Client: The target is an antibiotic biosynthesis monooxygenase from Burkholderiales: MPNASASDPAAPVFRVDKFVVPAEALPEVIAQIKRVHTILEKVPGCLRRRVLSQTGGAGEFNVINYIEWASADAIAAAVQLVQQQFEHEGFDPAAFMKQLGVRADMGFYSEV

The starting nanobody, numbered sequentially, is: QVQLVESGGGSVQAGGSLRLSCAASGRTISDYVMAWFRQAPGKERENVAVIITVLGITYYAESVKGRFTISRDNAKNTVYLQMNSLKPEDTAVYYCAARRDFGYSYNFLSGYDYWGQGTQVTVSS

Consultant: Every structure and outcome here is predicted by a model, and none has been measured.

Client: The first round is N107->H/F108->Q in the binder's CDR3. N107 rests on the target's P93, and the binder's F108 on the target's V79. What happens?

Consultant: The modelled interface improves greatly, and this becomes the baseline. The pose shifts: H107 hydrogen-bonds to the target's Q83 and E87, while Q108 bonds to its F91 backbone and lies against D92. The binder's Y59 and Y104 now cover V79. Polar side chains seem to suit this polar patch, though the credit belongs to the pair.

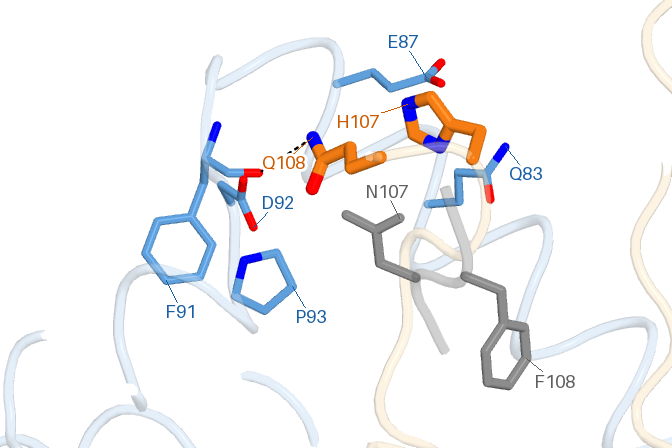
N107->H/F108->Q near the target's Q83, E87, F91 and D92, with the old binder overlaid on the new pose, old side chains gray, new ones orange and target residues blue. Each close-up shows one of several predicted models, with close polar atoms joined by dashes; the text goes by what most predictions agree on, which may be fewer bonds.

Client: What about Y59->F in CDR2? The tyrosine hydrogen-bonds to the backbone of the target's A76 and touches V79 and Q80.

Consultant: The modelled interface improves, so F59 joins the baseline. The hydrogen bond goes, but the ring sits against A76, V79 and Q80. A hydroxyl must shed water to bind, and this one may not repay that cost.

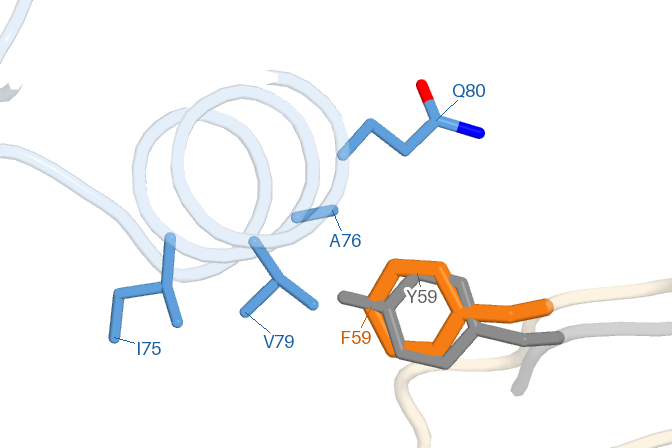
Y59->F beside the target's A76, V79 and Q80.

Client: Next is Y104->S/S110->D in CDR3. Y104 nestles among the target's V36, V79, V82 and F86, and S110 hydrogen-bonds to its D92.

Consultant: With these, the modelled interface deteriorates sharply. S104 only grazes the target's F86 and P93, and D110 puts a negative charge near D92. Lost hydrophobic packing and repulsion could both contribute.

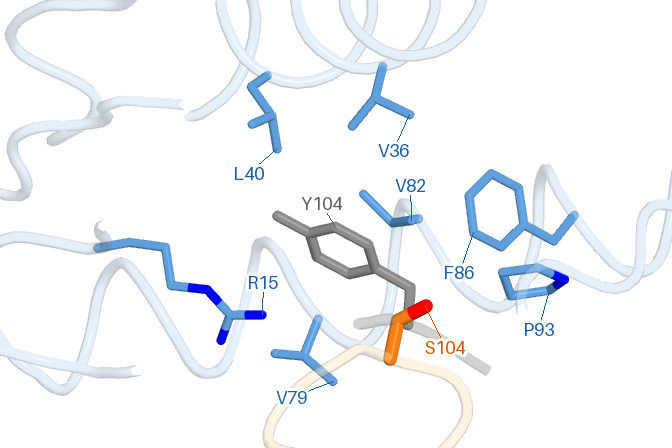
Y104->S with the target's V36, V79, V82, F86 and P93.

Client: And I57->M/D101->R? I57 in CDR2 lies on the target's A72, I75 and A76, and D101 in CDR3 touches its M106.

Consultant: The modelled interface deteriorates severely. The model cannot place this binder with confidence, so there are no reliable contacts to explain the loss or say which mutation causes it.

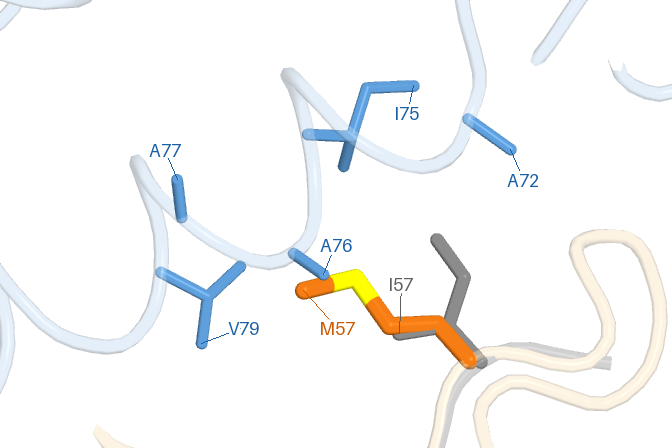
I57->M by the target's A72, I75 and A76, with the variant overlaid on the earlier pose.

Client: Suppose Y104->G comes alone, at the site lined by the target's V36, V79, V82 and F86.

Consultant: Here the modelled interface deteriorates greatly. Glycine just brushes the target's P93, and the binder's H107 loses its bond to Q83. Removing the ring probably leaves a hydrophobic hollow unfilled, and glycine may also loosen the loop.

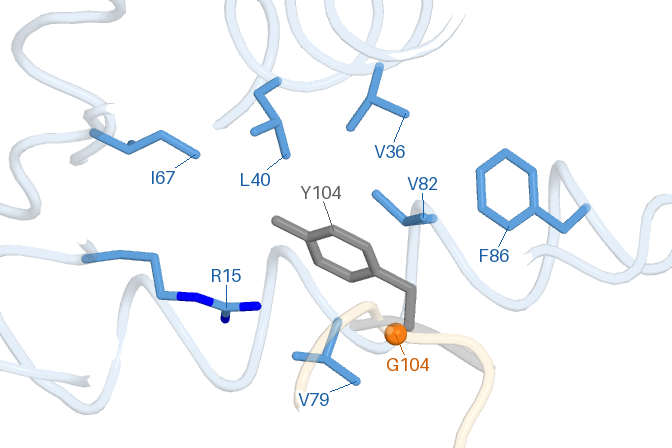
Y104->G with the target's V36, V79, V82 and F86.

Client: How does Y106->N fare? That CDR3 tyrosine leans on the target's V79.

Consultant: It makes the modelled interface deteriorate. N106 forms a backbone hydrogen bond to the target's Q83 but leaves V79. A small polar side chain is probably a poor substitute for a ring against valine.

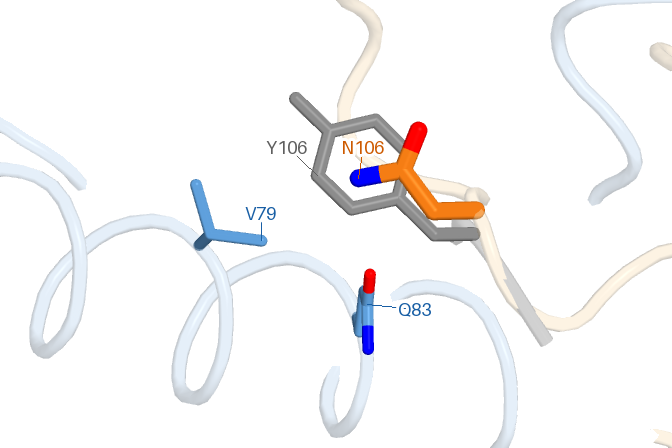
Y106->N near the target's V79 and Q83.

Client: Now F102->W/Q108->H, both in CDR3. F102 bonds through its backbone to the target's R15 and touches its M106 and F108. Q108 bonds to the target's F91 backbone and contacts D92.

Consultant: The modelled interface deteriorates. W102 lies against the target's M97 and M106, without the R15 bond or F108 contact. H108 stays by D92 but bonds to E87 instead of F91. Tryptophan may be too bulky for the original spot, though either mutation could be responsible.

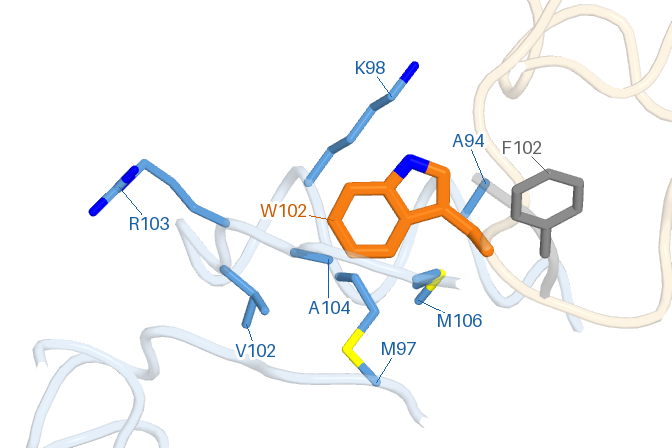
F102->W near the target's M97, K98 and M106, with the old binder overlaid on the new pose.

Client: What does Y104->L do where the ring meets the target's V36, V79, V82 and F86?

Consultant: The modelled interface deteriorates, though less than with glycine. Leucine keeps V79 and V82 and adds the target's L40, but misses V36 and F86. The binder's H107 also loses its Q83 bond. Hydrophobicity seems to help, with size and shape mattering too.

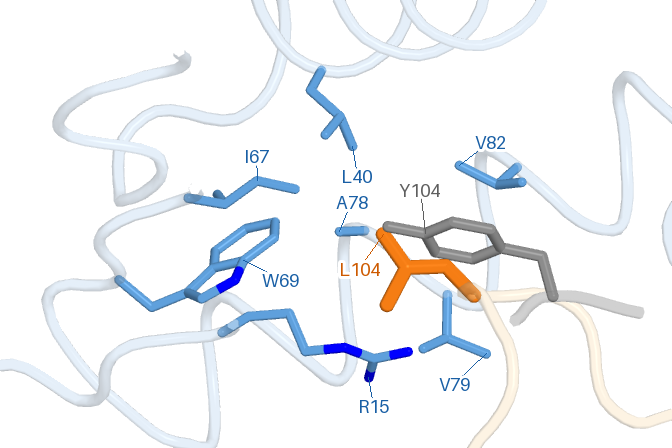
Y104->L among the target's L40, V79 and V82.

Client: Then F102->W/Y104->F. F102 has its backbone bond to the target's R15 and contacts with its M106 and F108, while Y104 touches V36, V79, V82 and F86.

Consultant: Together they make the modelled interface deteriorate. W102 moves to the target's M97 and A104, again without the R15 bond, and F104 swaps F86 for L40. The binder's D101 gains a salt bridge with R15. Tryptophan is suspect, since both variants carrying it lose ground, but it is never tested alone.

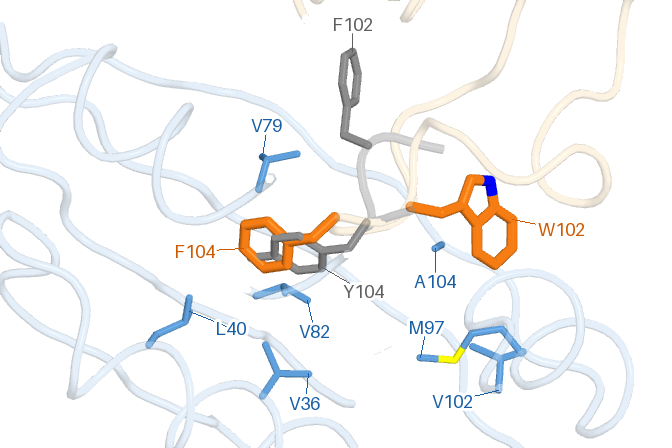
F102->W/Y104->F with the target's V36, L40, V79, V82, M97 and A104.

Client: What of S105->F? This CDR3 serine sits against the target's P93.

Consultant: The modelled interface deteriorates badly. F105 touches the target's Q83, F86, E87 and P93, and its backbone bonds to Q83. However, the binder's D101 and F102 leave the target's M106, and Y104 leaves V36. The ring seems to win local contacts by displacing the rest of the loop.

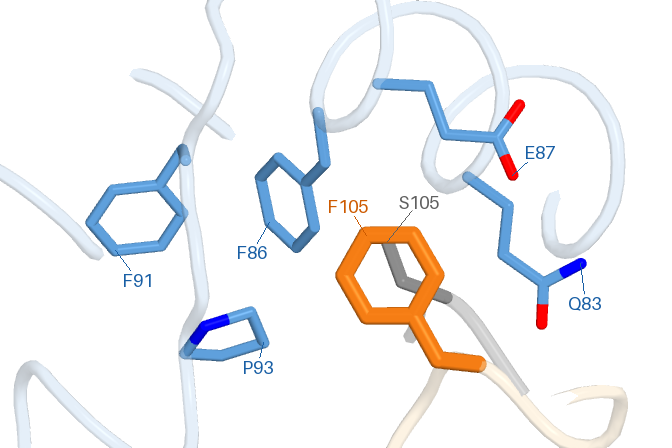
S105->F with the target's Q83, F86, E87 and P93.

Client: Consider H107->N/Q108->F, which restores the starting residues. H107 bonds to the target's Q83 and E87, and Q108 to its F91 backbone, beside D92.

Consultant: The modelled interface deteriorates by a wide margin. The pose shifts, with N107 on the target's F86 and P93 and the binder's F108 back on V79. Those hydrogen bonds disappear, supporting the idea that this pair helps set the pose.

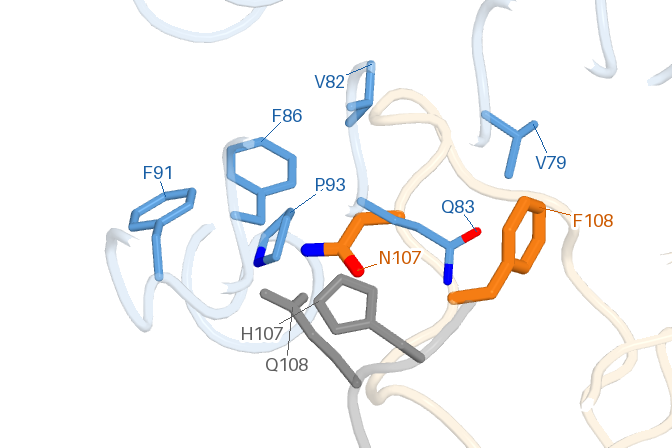
H107->N/Q108->F near the target's V79, F86 and P93, with the old binder overlaid on the new pose.

Client: And Q108->R alone, replacing the glutamine that bonds to the target's F91 backbone and touches D92?

Consultant: The modelled interface improves, and R108 enters the baseline alongside F59 and H107. Arginine gives up the backbone bond but forms salt bridges with the target's E87 and D92. Its long, positively charged side chain appears well matched to these acidic residues.

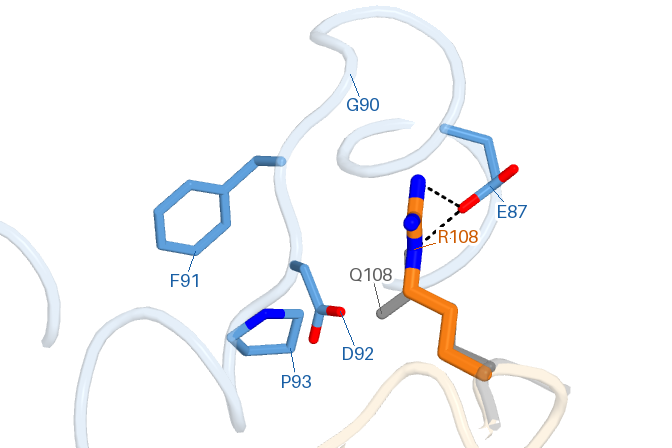
Q108->R with the target's E87, F91 and D92.

Client: How about T53->P/R108->Y? T53 in CDR2 has no consistent contact with the target, while R108 bridges to its E87 and D92.

Consultant: The modelled interface deteriorates steeply. P53 makes no lasting contact either. Y108 bonds to the backbone of the target's F86 and F91 and lies along F91, D92 and P93, but the salt bridges are gone. Their loss is a likely cause, although proline could also disturb CDR2.

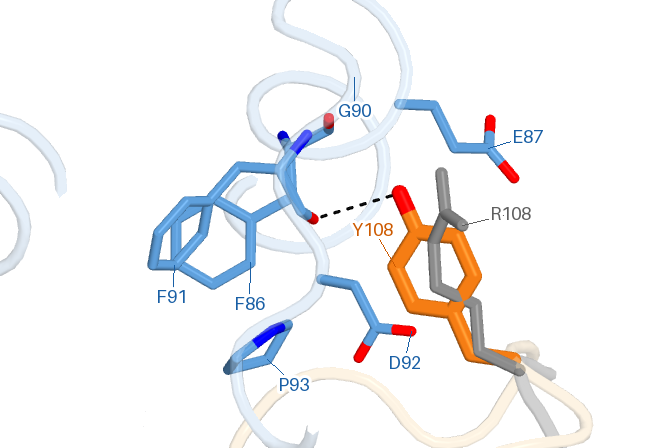
R108->Y with the target's F86, E87, F91, D92 and P93.

Client: Next comes L55->F in CDR2, where the leucine touches the target's I75 and F108.

Consultant: The modelled interface is essentially unchanged, and the baseline keeps leucine. F55 retains those contacts and reaches the target's V13 and A72. There seems to be room for a larger hydrophobic group, with no clear reward for it.

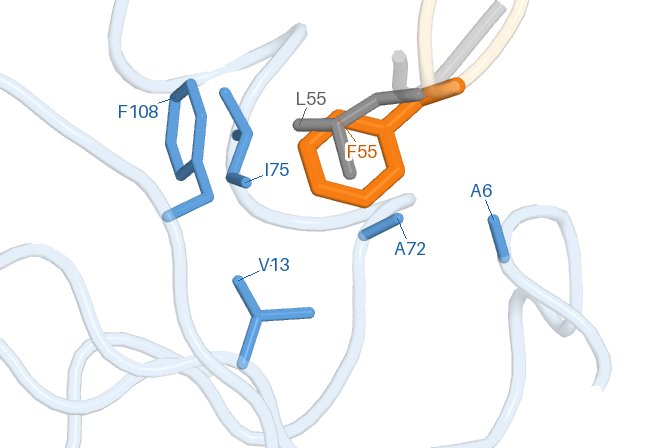
L55->F among the target's V13, A72, I75 and F108.

Client: What follows from I57->N/S110->A? I57 covers the target's A72, I75 and A76. S110 hydrogen-bonds to its D92 and has a backbone bond with K98.

Consultant: The modelled interface deteriorates markedly. N57 bonds to the A72 backbone but loses the hydrophobic packing, while A110 only skims the target's D92 and A94. Each site loses chemistry that seems to suit it, and their shares cannot be separated.

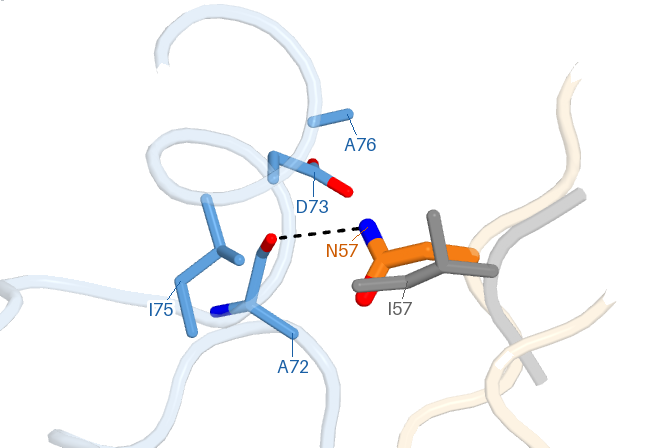
I57->N beside the target's A72, I75 and A76.

Client: Take D101->K alone. The aspartate touches the target's M106.

Consultant: The modelled interface deteriorates greatly. Lysine still touches M106, and although the binder's Y104 slips off the target's F86, the contacts don't fully explain the loss. Positive charge may be unwelcome near the target's R15, which would also fit the earlier variant carrying R101.

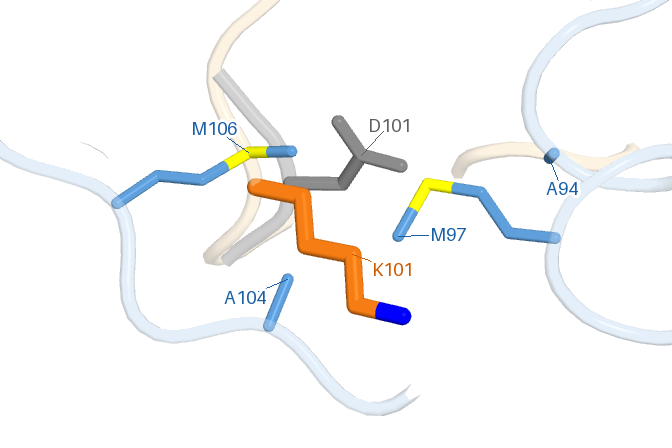
D101->K near the target's M97, A104 and M106.

Client: What happens with F59->L, where the ring lies on the target's A76, V79 and Q80?

Consultant: With leucine, the modelled interface deteriorates. It keeps V79 and Q80 but no longer reaches A76. A flat, nonpolar ring probably covers this helix face better.

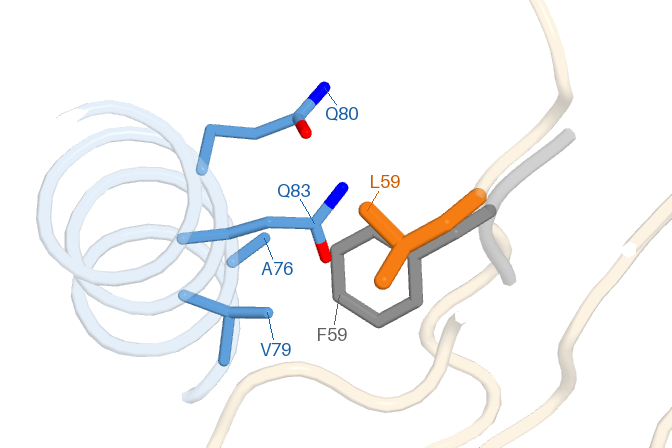
F59->L with the target's A76, V79 and Q80.

Client: And S110->P, replacing the serine that bonds to the target's D92 and K98?

Consultant: The modelled interface deteriorates. Proline makes only glancing contact with D92, both bonds vanish, and the binder's R108 loses its salt bridge to the target's E87. Proline lacks a hydroxyl and constrains the backbone, either of which could matter.

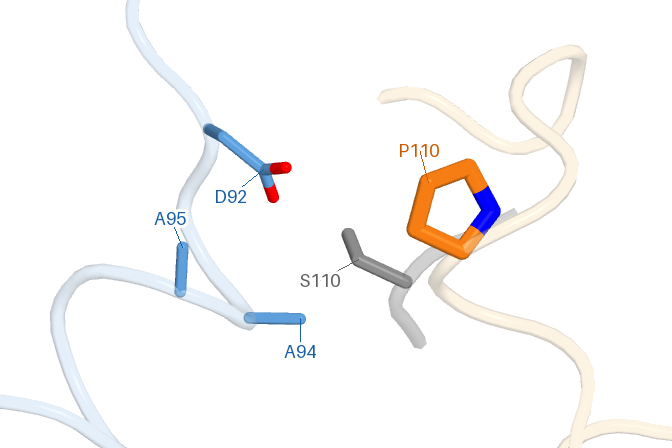
S110->P near the target's D92, A94 and A95.

Client: What about R108->F by itself, at the arginine paired with the target's E87 and D92?

Consultant: The modelled interface deteriorates heavily. The ring lies on the target's F91, D92 and P93 but forms no salt bridges, and the binder's H107 and Y104 lose packing against Q83 and F86 respectively. This position seems to need polar partners for the target, preferably charged ones.

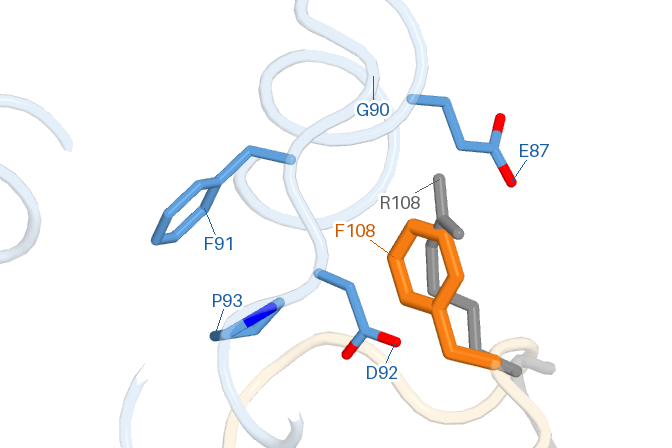
R108->F with the target's E87, F91, D92 and P93.

Client: Which design is best overall?

Consultant: It is the one carrying Y59->F/N107->H/F108->R, whose modelled interface is confidently predicted and greatly improved over the start: QVQLVESGGGSVQAGGSLRLSCAASGRTISDYVMAWFRQAPGKERENVAVIITVLGITFYAESVKGRFTISRDNAKNTVYLQMNSLKPEDTAVYYCAARRDFGYSYHRLSGYDYWGQGTQVTVSS

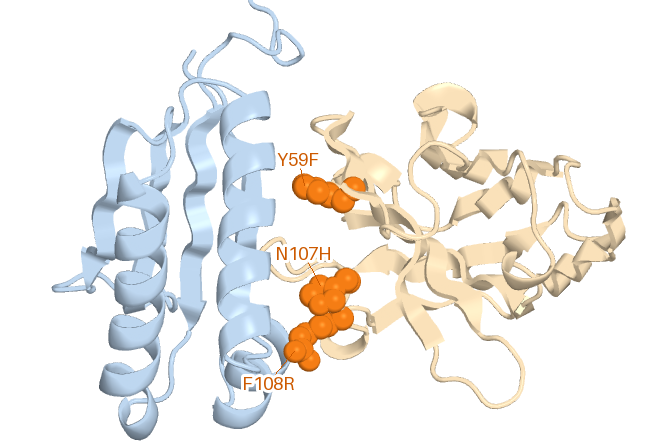
The whole final complex, with the target pale blue, the binder pale orange and side chains that differ from the start as orange spheres.

Client: So what does this target want from a binder?

Consultant: The predictions favor hydrophobic packing on its helices, with polar partners for its acidic patch. In CDR3, they favor tyrosine at 104 among the target's V36, V79, V82 and F86, a ring at 106 against V79, and a small residue at 105. The binder's H107 bonds to the target's Q83 and E87, R108 pairs with E87 and D92, and S110 bonds to D92 and K98.

In CDR2, they favor phenylalanine at 59 and accept leucine or phenylalanine at 55. The binder's I57 and F102 look worth keeping, though both are only changed alongside other mutations.

They argue against positive charge at binder position 101, shrinking 104, a bulky ring at 105, an aromatic in place of R108, and proline at 110. Extra contacts bring no predicted benefit when they cost the loop the ones it already has.